Designing a nanobody against a DUF4376 protein

The target is a DUF4376 domain-containing protein from Sphingomonadaceae: MMYLVFGCDPVGDRVLWEEDEVHGNTMSVSLPPDLVTDMLAWNEQMAGAVLATAEATSALARLNSDGANLAKRIAAAVPGGAKVRFLSE

The starting nanobody, numbered sequentially rather than by an antibody scheme: QVQLVESGGGLAQAGGSLRLSCAASGRTSSNYASAWFRQPPGKEREFVAAGRWNGDTTYYADSVKGRFTISRDNAKNTVYLQMNSLKPEDTAVYYCAAIIRASSSPLGYYKYWGQGTQVTVSS

Predicted starting complex, target first:
């Protein structure tokens, strides 16, 4: 059982890390390529909202909802199981 | 430790073009993200454009999309805002901002700001 955090990296692509790590360090979790593609596409959109200093809008609410759903997909895809905490914006 | 200096502002006619520059100097030349903001007379500062330089992704406010282009010259540590098809409503003080290192500030992501350059567009 892994404990992971999924969240936006507004300047890079380190969006998934272990709960006991300070920051989004490289990790050895193997995920399906389509899921990784979706995670990075999500980060590009969320990074845009963060960099524009967007505030509570329907677009931000949708991106947070999509991020939470991605966290569920990540948890289901980790061999041996994972709990994934989504860091909303 | 890091200073951002805008240049290239001035007076333009409607339909004209200007190119703003934002030169970074100081202890670091790394630039992870850059943005342009503007403050029209009597109004709050608003977002114009941003560049996310890990993969050269760019973002624009709807009011400037298709008219303005953000870019960078990494060798010169300089970020540009090419402003085409200028309108009187583009009149503002333009500020550049940057994330120079991968440290996230508690006050948002832009730790460094320029002092601004005036752009005036007459009809």
């Amino acid at each position: 059982m892994m404990y992971l955090v999924f969240g936006c990296d507004p300047v890079g692509d380190r969006v998934l890390w272990e709960e006991d790590e300070v920051h989004g360090n490289t990790m050895s979790v193997s995920l399906p390529p389509d899921l990784v593609t979706d995670m990075l596409a999500w980060n590009e959109q969320m990074a845009g909202a963060v960099l524009a200093t967007a505030e509570a809008t329907s677009a931000l609410a949708r991106l947070n909802s999509d991020g939470a759903n991605l966290a569920k997909r990540i948890a289901a895809a980790v061999p041996g199981g994972a709990k994934v905490r989504f860091l909303s914006e | 430790q890091v200073q951002l200096v805008e240049s290239g502002g001035g007076l333009a006619q409607a339909g004209g073009s200007l190119r703003l520059s934002c030169a970074a100097s100081g202890r670091t030349s790394s630039n992870y993200a850059s943005a342009w903001f503007r403050q029209p007379p009597g109004k709050e500062r608003e977002f114009v454009a941003a560049g996310r330089w890990n993969g050269d992704t760019t973002y624009y406010a709807d009011s400037v999309k298709g008219r303005f282009t953000i870019s960078r010259d990494n060798a010169k540590n300089t970020v540009y805002l090419q402003m085409n098809s200028l309108k009187p409503e583009d009149t503002a003080v333009y500020y550049c901002a940057a994330i120079i290192r991968a440290s996230s500030s508690p006050l948002g992501y832009y730790k460094y700001w320029g002092q601004g350059t005036q752009v005036t567009v007459s009809s």

All structures and binding outcomes here are computer predictions, not measurements.

The first variant changes the binder's tyrosine 32 to arginine in CDR1, where the ring only grazes target Val11. Predicted recognition of the target is poorer, so the starting design remains the running best. Arg32 packs against Val11, but binder Thr57 loses its packing on target Glu44. A charged side chain may be a poor partner for the nonpolar valine.

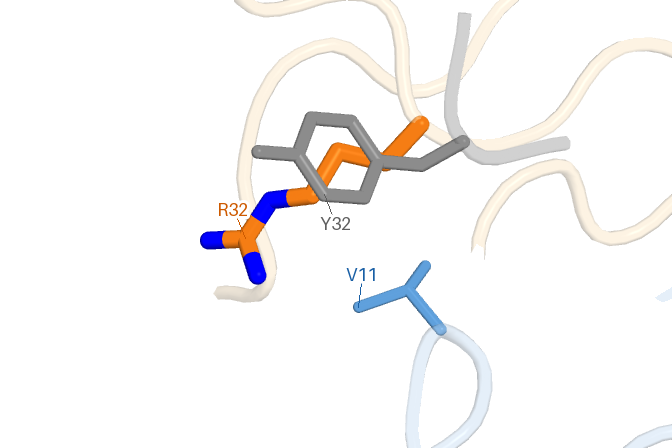
Tyrosine 32 to arginine beside target Val11, with the old side chain gray, the new one orange and the target blue. Dashes in these pictures mark polar contacts in a single prediction; the discussion ignores those that don't recur across predictions.

Next come threonine 57 to histidine in CDR2 and tyrosine 109 to phenylalanine in CDR3. Thr57 packs and hydrogen-bonds with target Glu44, while Tyr109 has no steady contact. With both, the binder is expected to bind about as tightly, and neither is kept. His57 makes the same contacts as threonine and Phe109 stays free, so little seems to change.

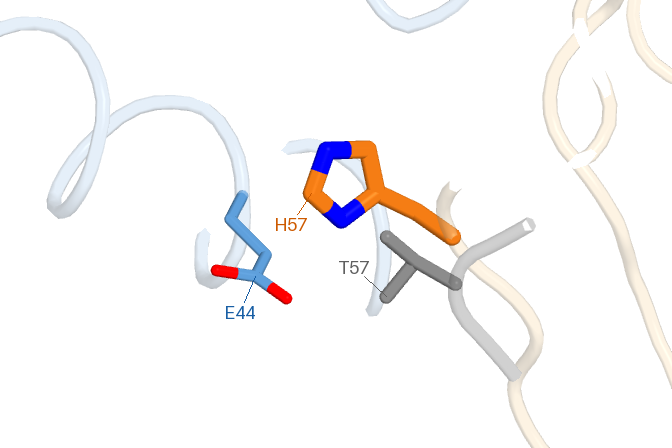
Threonine 57 to histidine, with target Glu44.

Alanine 50 to asparagine alters a CDR2 residue that rests against target Leu51. This is a large predicted loss for binding, and it is discarded. No reliable pose emerges, probably because a larger, polar amide fits badly where a methyl group met the leucine.

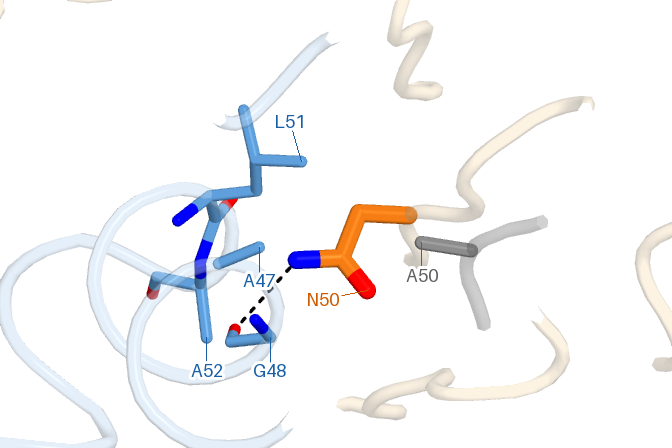
Alanine 50 to asparagine, with target Ala47, Gly48, Leu51 and Ala52.

Tyrosine 109 to phenylalanine now appears alone, removing the hydroxyl from a ring with no lasting target contact. The modelled interface binds about the same, and tyrosine stays. Phe109 makes no steady contact either, which likely explains the indifference.

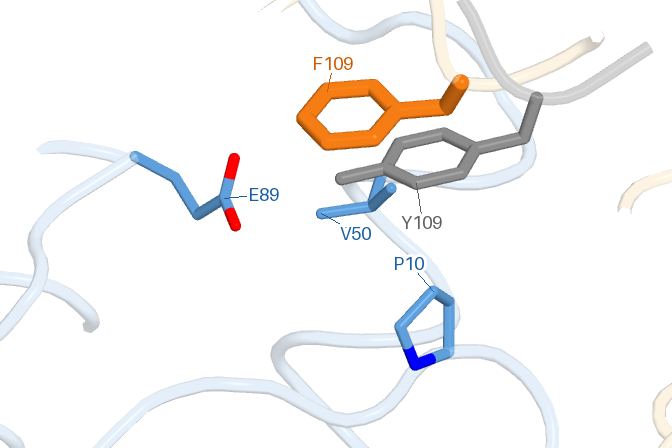
Tyrosine 109 to phenylalanine, with target Pro10, Val50 and Glu89.

Arginine 52 to glutamate reverses a charge in CDR2. The arginine packs on target Pro10 and hydrogen-bonds to the backbone of target Gly12. Predicted recognition is far poorer, and the variant is dropped. It has no dependable pose. Glutamate cannot donate hydrogen bonds to backbone carbonyls, and the target's nearby Asp9 and Asp13 may repel it.

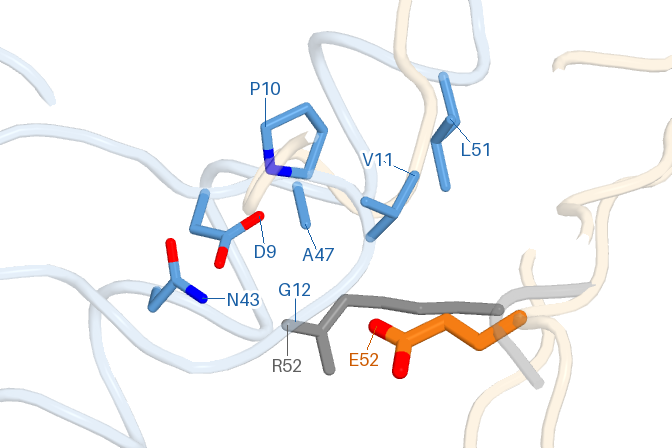
Arginine 52 to glutamate, overlaid with the target's Asp9 to Gly12 loop.

Arginine 52 to lysine keeps the positive charge facing target Pro10 and Gly12. The binder is expected to bind less tightly, so arginine stays. Lys52 hydrogen-bonds to the backbone of target Asp9 and Gly12 and packs along that loop, while binder Thr57 stops packing on target Glu44. Charge alone seems insufficient, and arginine's flat, branched tip may matter.

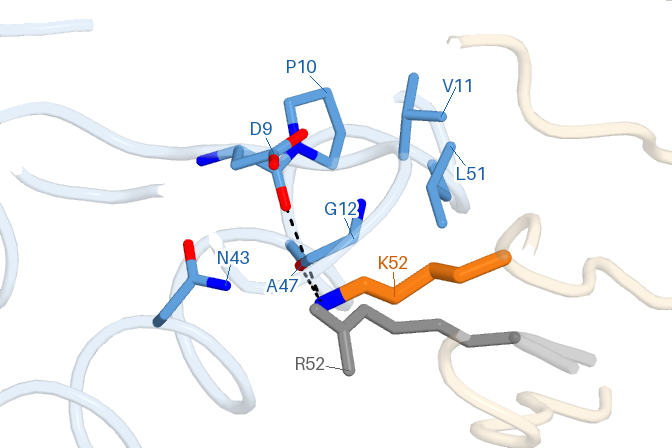
Arginine 52 to lysine, with target Asp9 to Gly12, Ala47 and Leu51.

Alanine 102 to glycine and proline 106 to arginine change two CDR3 residues, neither in steady contact with the target. The pair is a predicted gain for binding and becomes the running best. Gly102 still has no steady partner, and Arg106 only brushes target Glu89. Extra loop flexibility or positive charge near an acidic target could help, but neither replacement can be credited separately.

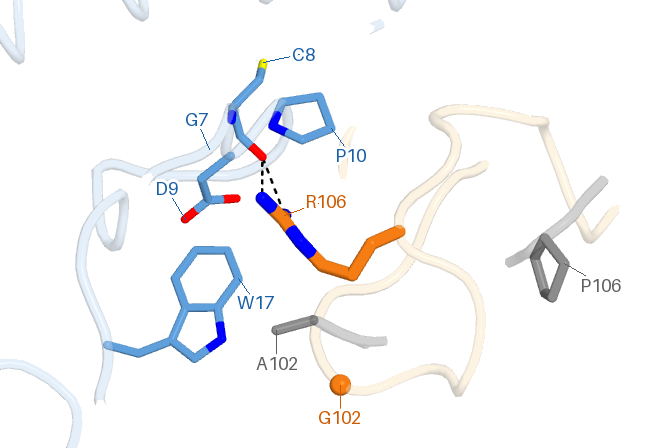
Proline 106 to arginine and alanine 102 to glycine, with target Gly7 to Pro10 and Trp17.

The next variant combines tyrosine 59 to aspartate in CDR2 with arginine 106 to lysine. Tyr59 hydrogen-bonds to target Glu44 and its backbone and lies across target Ala47, Gly48 and Leu51, while Arg106 skims target Glu89. The modelled interface binds far worse, and both are rejected. No convincing pose is found. Losing the ring and placing an acid near Glu44 is the likelier cause, though the lysine may contribute.

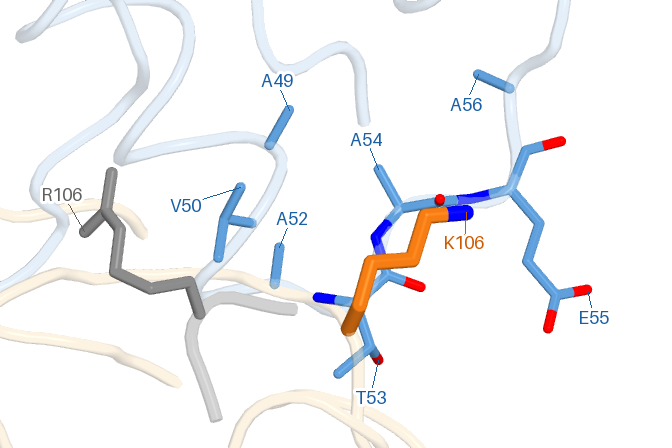
Arginine 106 to lysine, overlaid with target Ala49, Val50 and Ala52 to Ala56.

Lysine 111 to methionine swaps a CDR3 residue with no steady contact for an uncharged one of similar length. Predicted recognition is better, and this becomes the running best. Met111 packs on target Thr53, and the pose shifts. Binder Tyr110 lets go of target Leu51 and Thr53, while binder Phe37, Arg101 and Ser105 reach target Ala52, Asp9 and Trp17, respectively. Methionine is easier to bury than lysine, which may allow this new seating.

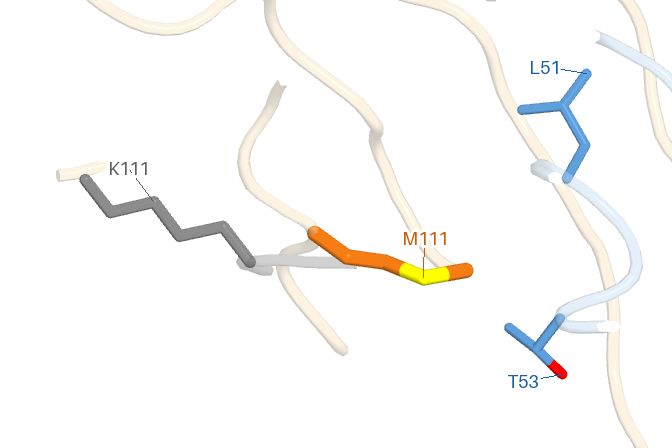
Lysine 111 to methionine, with target Leu51 and Thr53.

Also in CDR3 are glycine 102 to leucine and leucine 107 to isoleucine. Gly102 now grazes target His23, and Leu107 has no steady partner. The binder is expected to bind about as tightly, so the running best stands. Neither new side chain settles on the target. Binder Arg106 takes over from Ser105 on target Trp17, perhaps an even trade, and binder Phe47 leaves target Leu51.

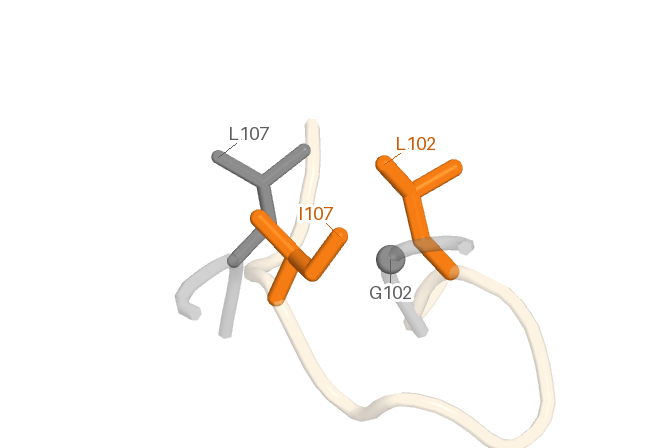
Glycine 102 to leucine and leucine 107 to isoleucine.

Serine 103 to threonine and serine 104 to asparagine alter CDR3 residues that lightly touch target Val22 and His23, respectively. The pair is predicted to be binding-neutral and is not kept. Both new residues brush His23, and Asn104 also skims target Glu21. Such glancing contacts probably contribute little.

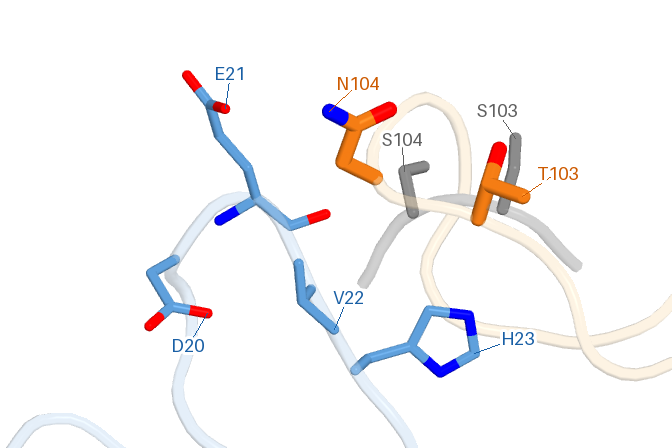
Serine 103 to threonine and serine 104 to asparagine, with target Asp20 to His23.

Arginine 52 to histidine replaces a side chain that now packs on target Pro10, Val11 and Ala47, hydrogen-bonds to the Gly12 backbone and forms a salt bridge with Asp13. The modelled interface binds far worse, and arginine is retained. The pose is unreliable. Shorter and mostly neutral, histidine probably cannot reproduce this network.

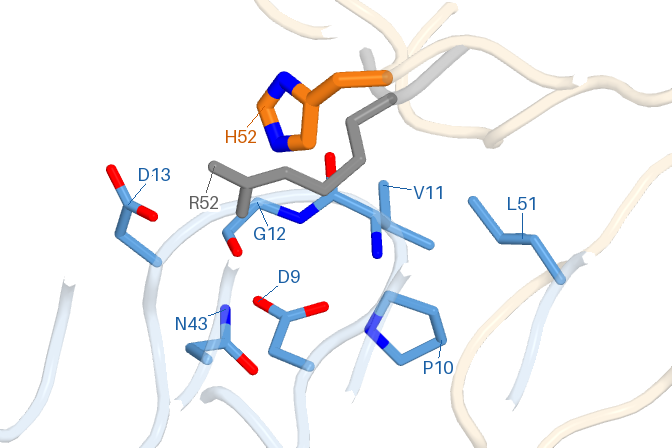
Arginine 52 to histidine, overlaid with target Asp9 to Asp13, Asn43 and Leu51.

Glycine 55 to valine adds a side chain at a CDR2 position with no steady contact. Predicted recognition is better, making this the running best. Val55 packs on target Gly12 and Asp13. Binder Arg52 gains hydrogen bonds to the backbone of target Asp9 and Pro10 and packs on target Leu51, although binder Trp53 releases target Val11 and binder Phe47 leaves Leu51. The valine may brace the target loop around the arginine.

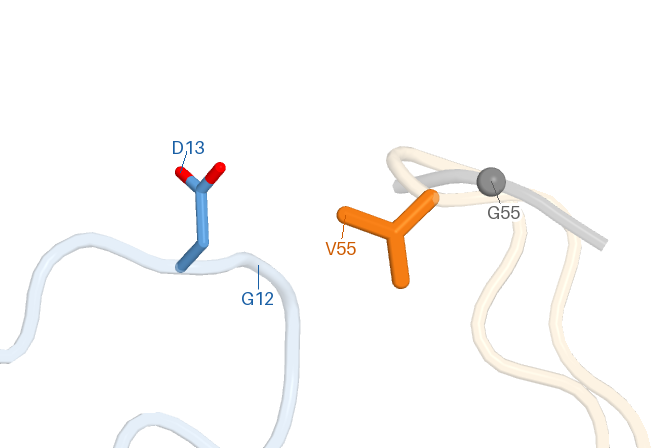
Glycine 55 to valine, with target Gly12 and Asp13.

Arginine 52 to lysine returns in this setting, where the arginine bonds to the backbone of target Asp9, Pro10 and Gly12 and packs on Pro10, Ala47 and Leu51. The binder is expected to bind far less tightly, and the replacement is rejected. Lys52 keeps the packing and adds a salt bridge to target Glu44, but loses the Pro10 hydrogen bond. Again, a single amino group seems unable to match arginine's spread of donors.

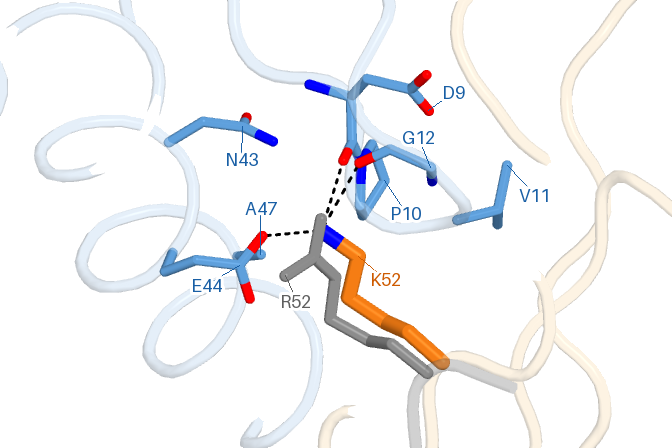
Arginine 52 to lysine, with target Asp9 to Gly12, Glu44 and Ala47.

Tyrosine 59 to lysine removes a ring that packs on target Gly48 and Leu51 and hydrogen-bonds to the Glu44 backbone. This is a large predicted loss for binding, so tyrosine stays. Lys59 lies against target Val11 and Leu51 in a shifted pose. Binder Tyr32 engages target Asp9 to Val11, but binder Ala33 leaves Leu51, and the framework's Phe37 and Phe47 leave target Ala52. The ring probably helps hold the target helix in position.

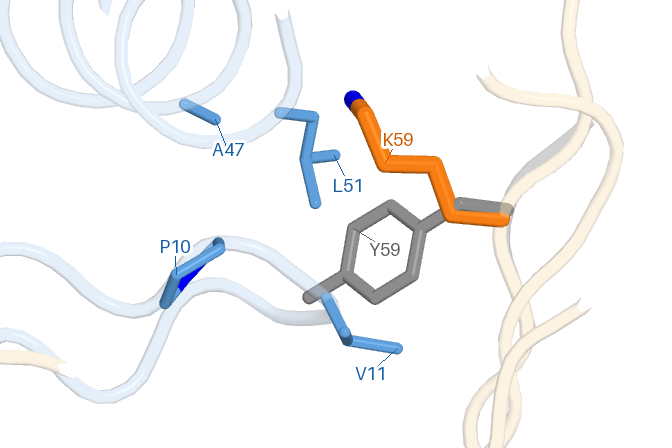
Tyrosine 59 to lysine, with target Pro10, Val11, Ala47 and Leu51.

Isoleucine 99 to valine and tyrosine 109 to phenylalanine trim two CDR3 residues. Ile99 packs on target Leu51, while Tyr109 now packs on target Pro10 and Val50 and hydrogen-bonds to Glu89. The modelled interface binds much the same, and neither is adopted. Val99 touches both Leu51 and Pro10, and Phe109 keeps its packing without the hydrogen bond, suggesting that the hydroxyl adds little.

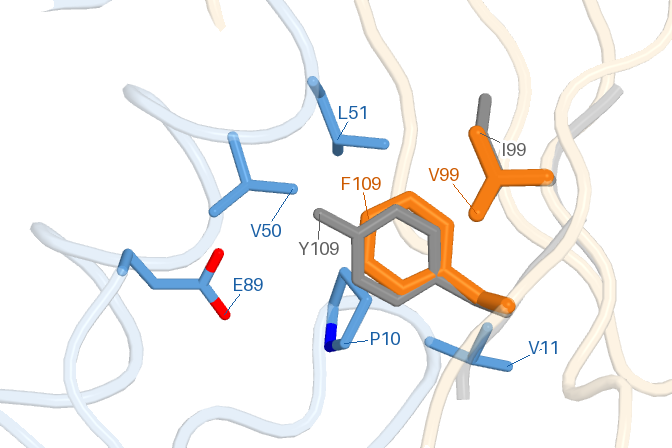
Tyrosine 109 to phenylalanine and isoleucine 99 to valine, with target Pro10, Val50, Leu51 and Glu89.

Tyrosine 59 to arginine with tyrosine 109 to leucine replaces two rings, the first touching target Glu44, Gly48 and Leu51, the second target Pro10, Val50 and Glu89. Predicted recognition is far poorer, and both are discarded. In a different pose, Arg59 contacts target Pro10 and Val11 and forms a salt bridge with Glu44, while Leu109 touches Pro10 and Glu89 but not Val50. Losing Tyr59 could be enough, given the lysine result, but the two effects cannot be separated.

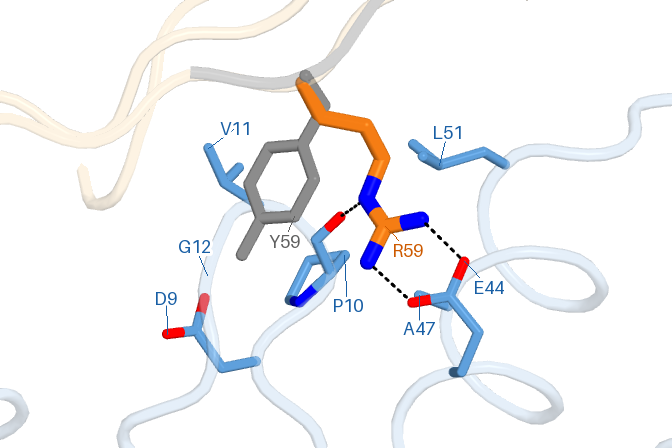
Tyrosine 59 to arginine, with target Asp9 to Gly12, Glu44, Ala47 and Leu51.

The overall best carries glycine 55 to valine, alanine 102 to glycine, proline 106 to arginine and lysine 111 to methionine. It has a confidently modelled interface and is predicted to bind far better than the start: QVQLVESGGGLAQAGGSLRLSCAASGRTSSNYASAWFRQPPGKEREFVAAGRWNVDTTYYADSVKGRFTISRDNAKNTVYLQMNSLKPEDTAVYYCAAIIRGSSSRLGYYMYWGQGTQVTVSS

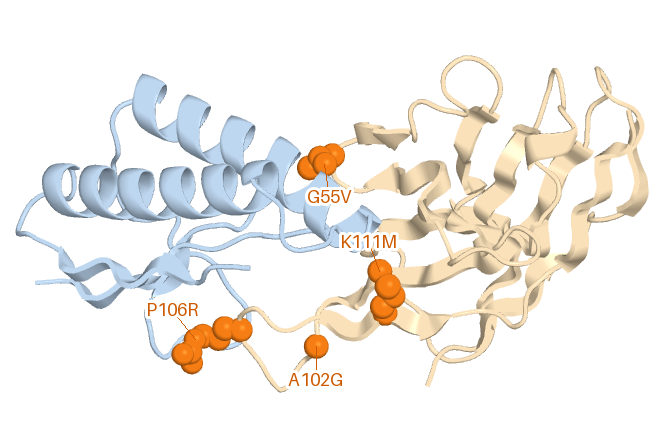
The final complex, with the target pale blue, the binder pale orange and the changed side chains as orange spheres.

The predictions favor a binder that grips two features of this target. One is the helical stretch from Glu44 to Ala52, with neighboring Thr53. It suits small or nonpolar partners: binder Ala33, Ala50 and Ile99 around Leu51, Phe37 and Phe47 on Ala52, Met111 on Thr53, and Tyr59 along the helix. The other is the acidic loop from Asp9 to Asp13, where the models favor binder Arg52 bonding to the backbone, Val55 packing alongside and Arg101 pairing with Asp9.

Either tyrosine or phenylalanine serves at binder position 109, and positions 57, 103 and 104 appear tolerant. The predictions argue against replacing Arg52, even with lysine, putting a charged residue at 59, crowding position 50 with a polar group, or placing arginine at 32. A new salt bridge does not appear to compensate for disturbing Arg52 or Tyr59.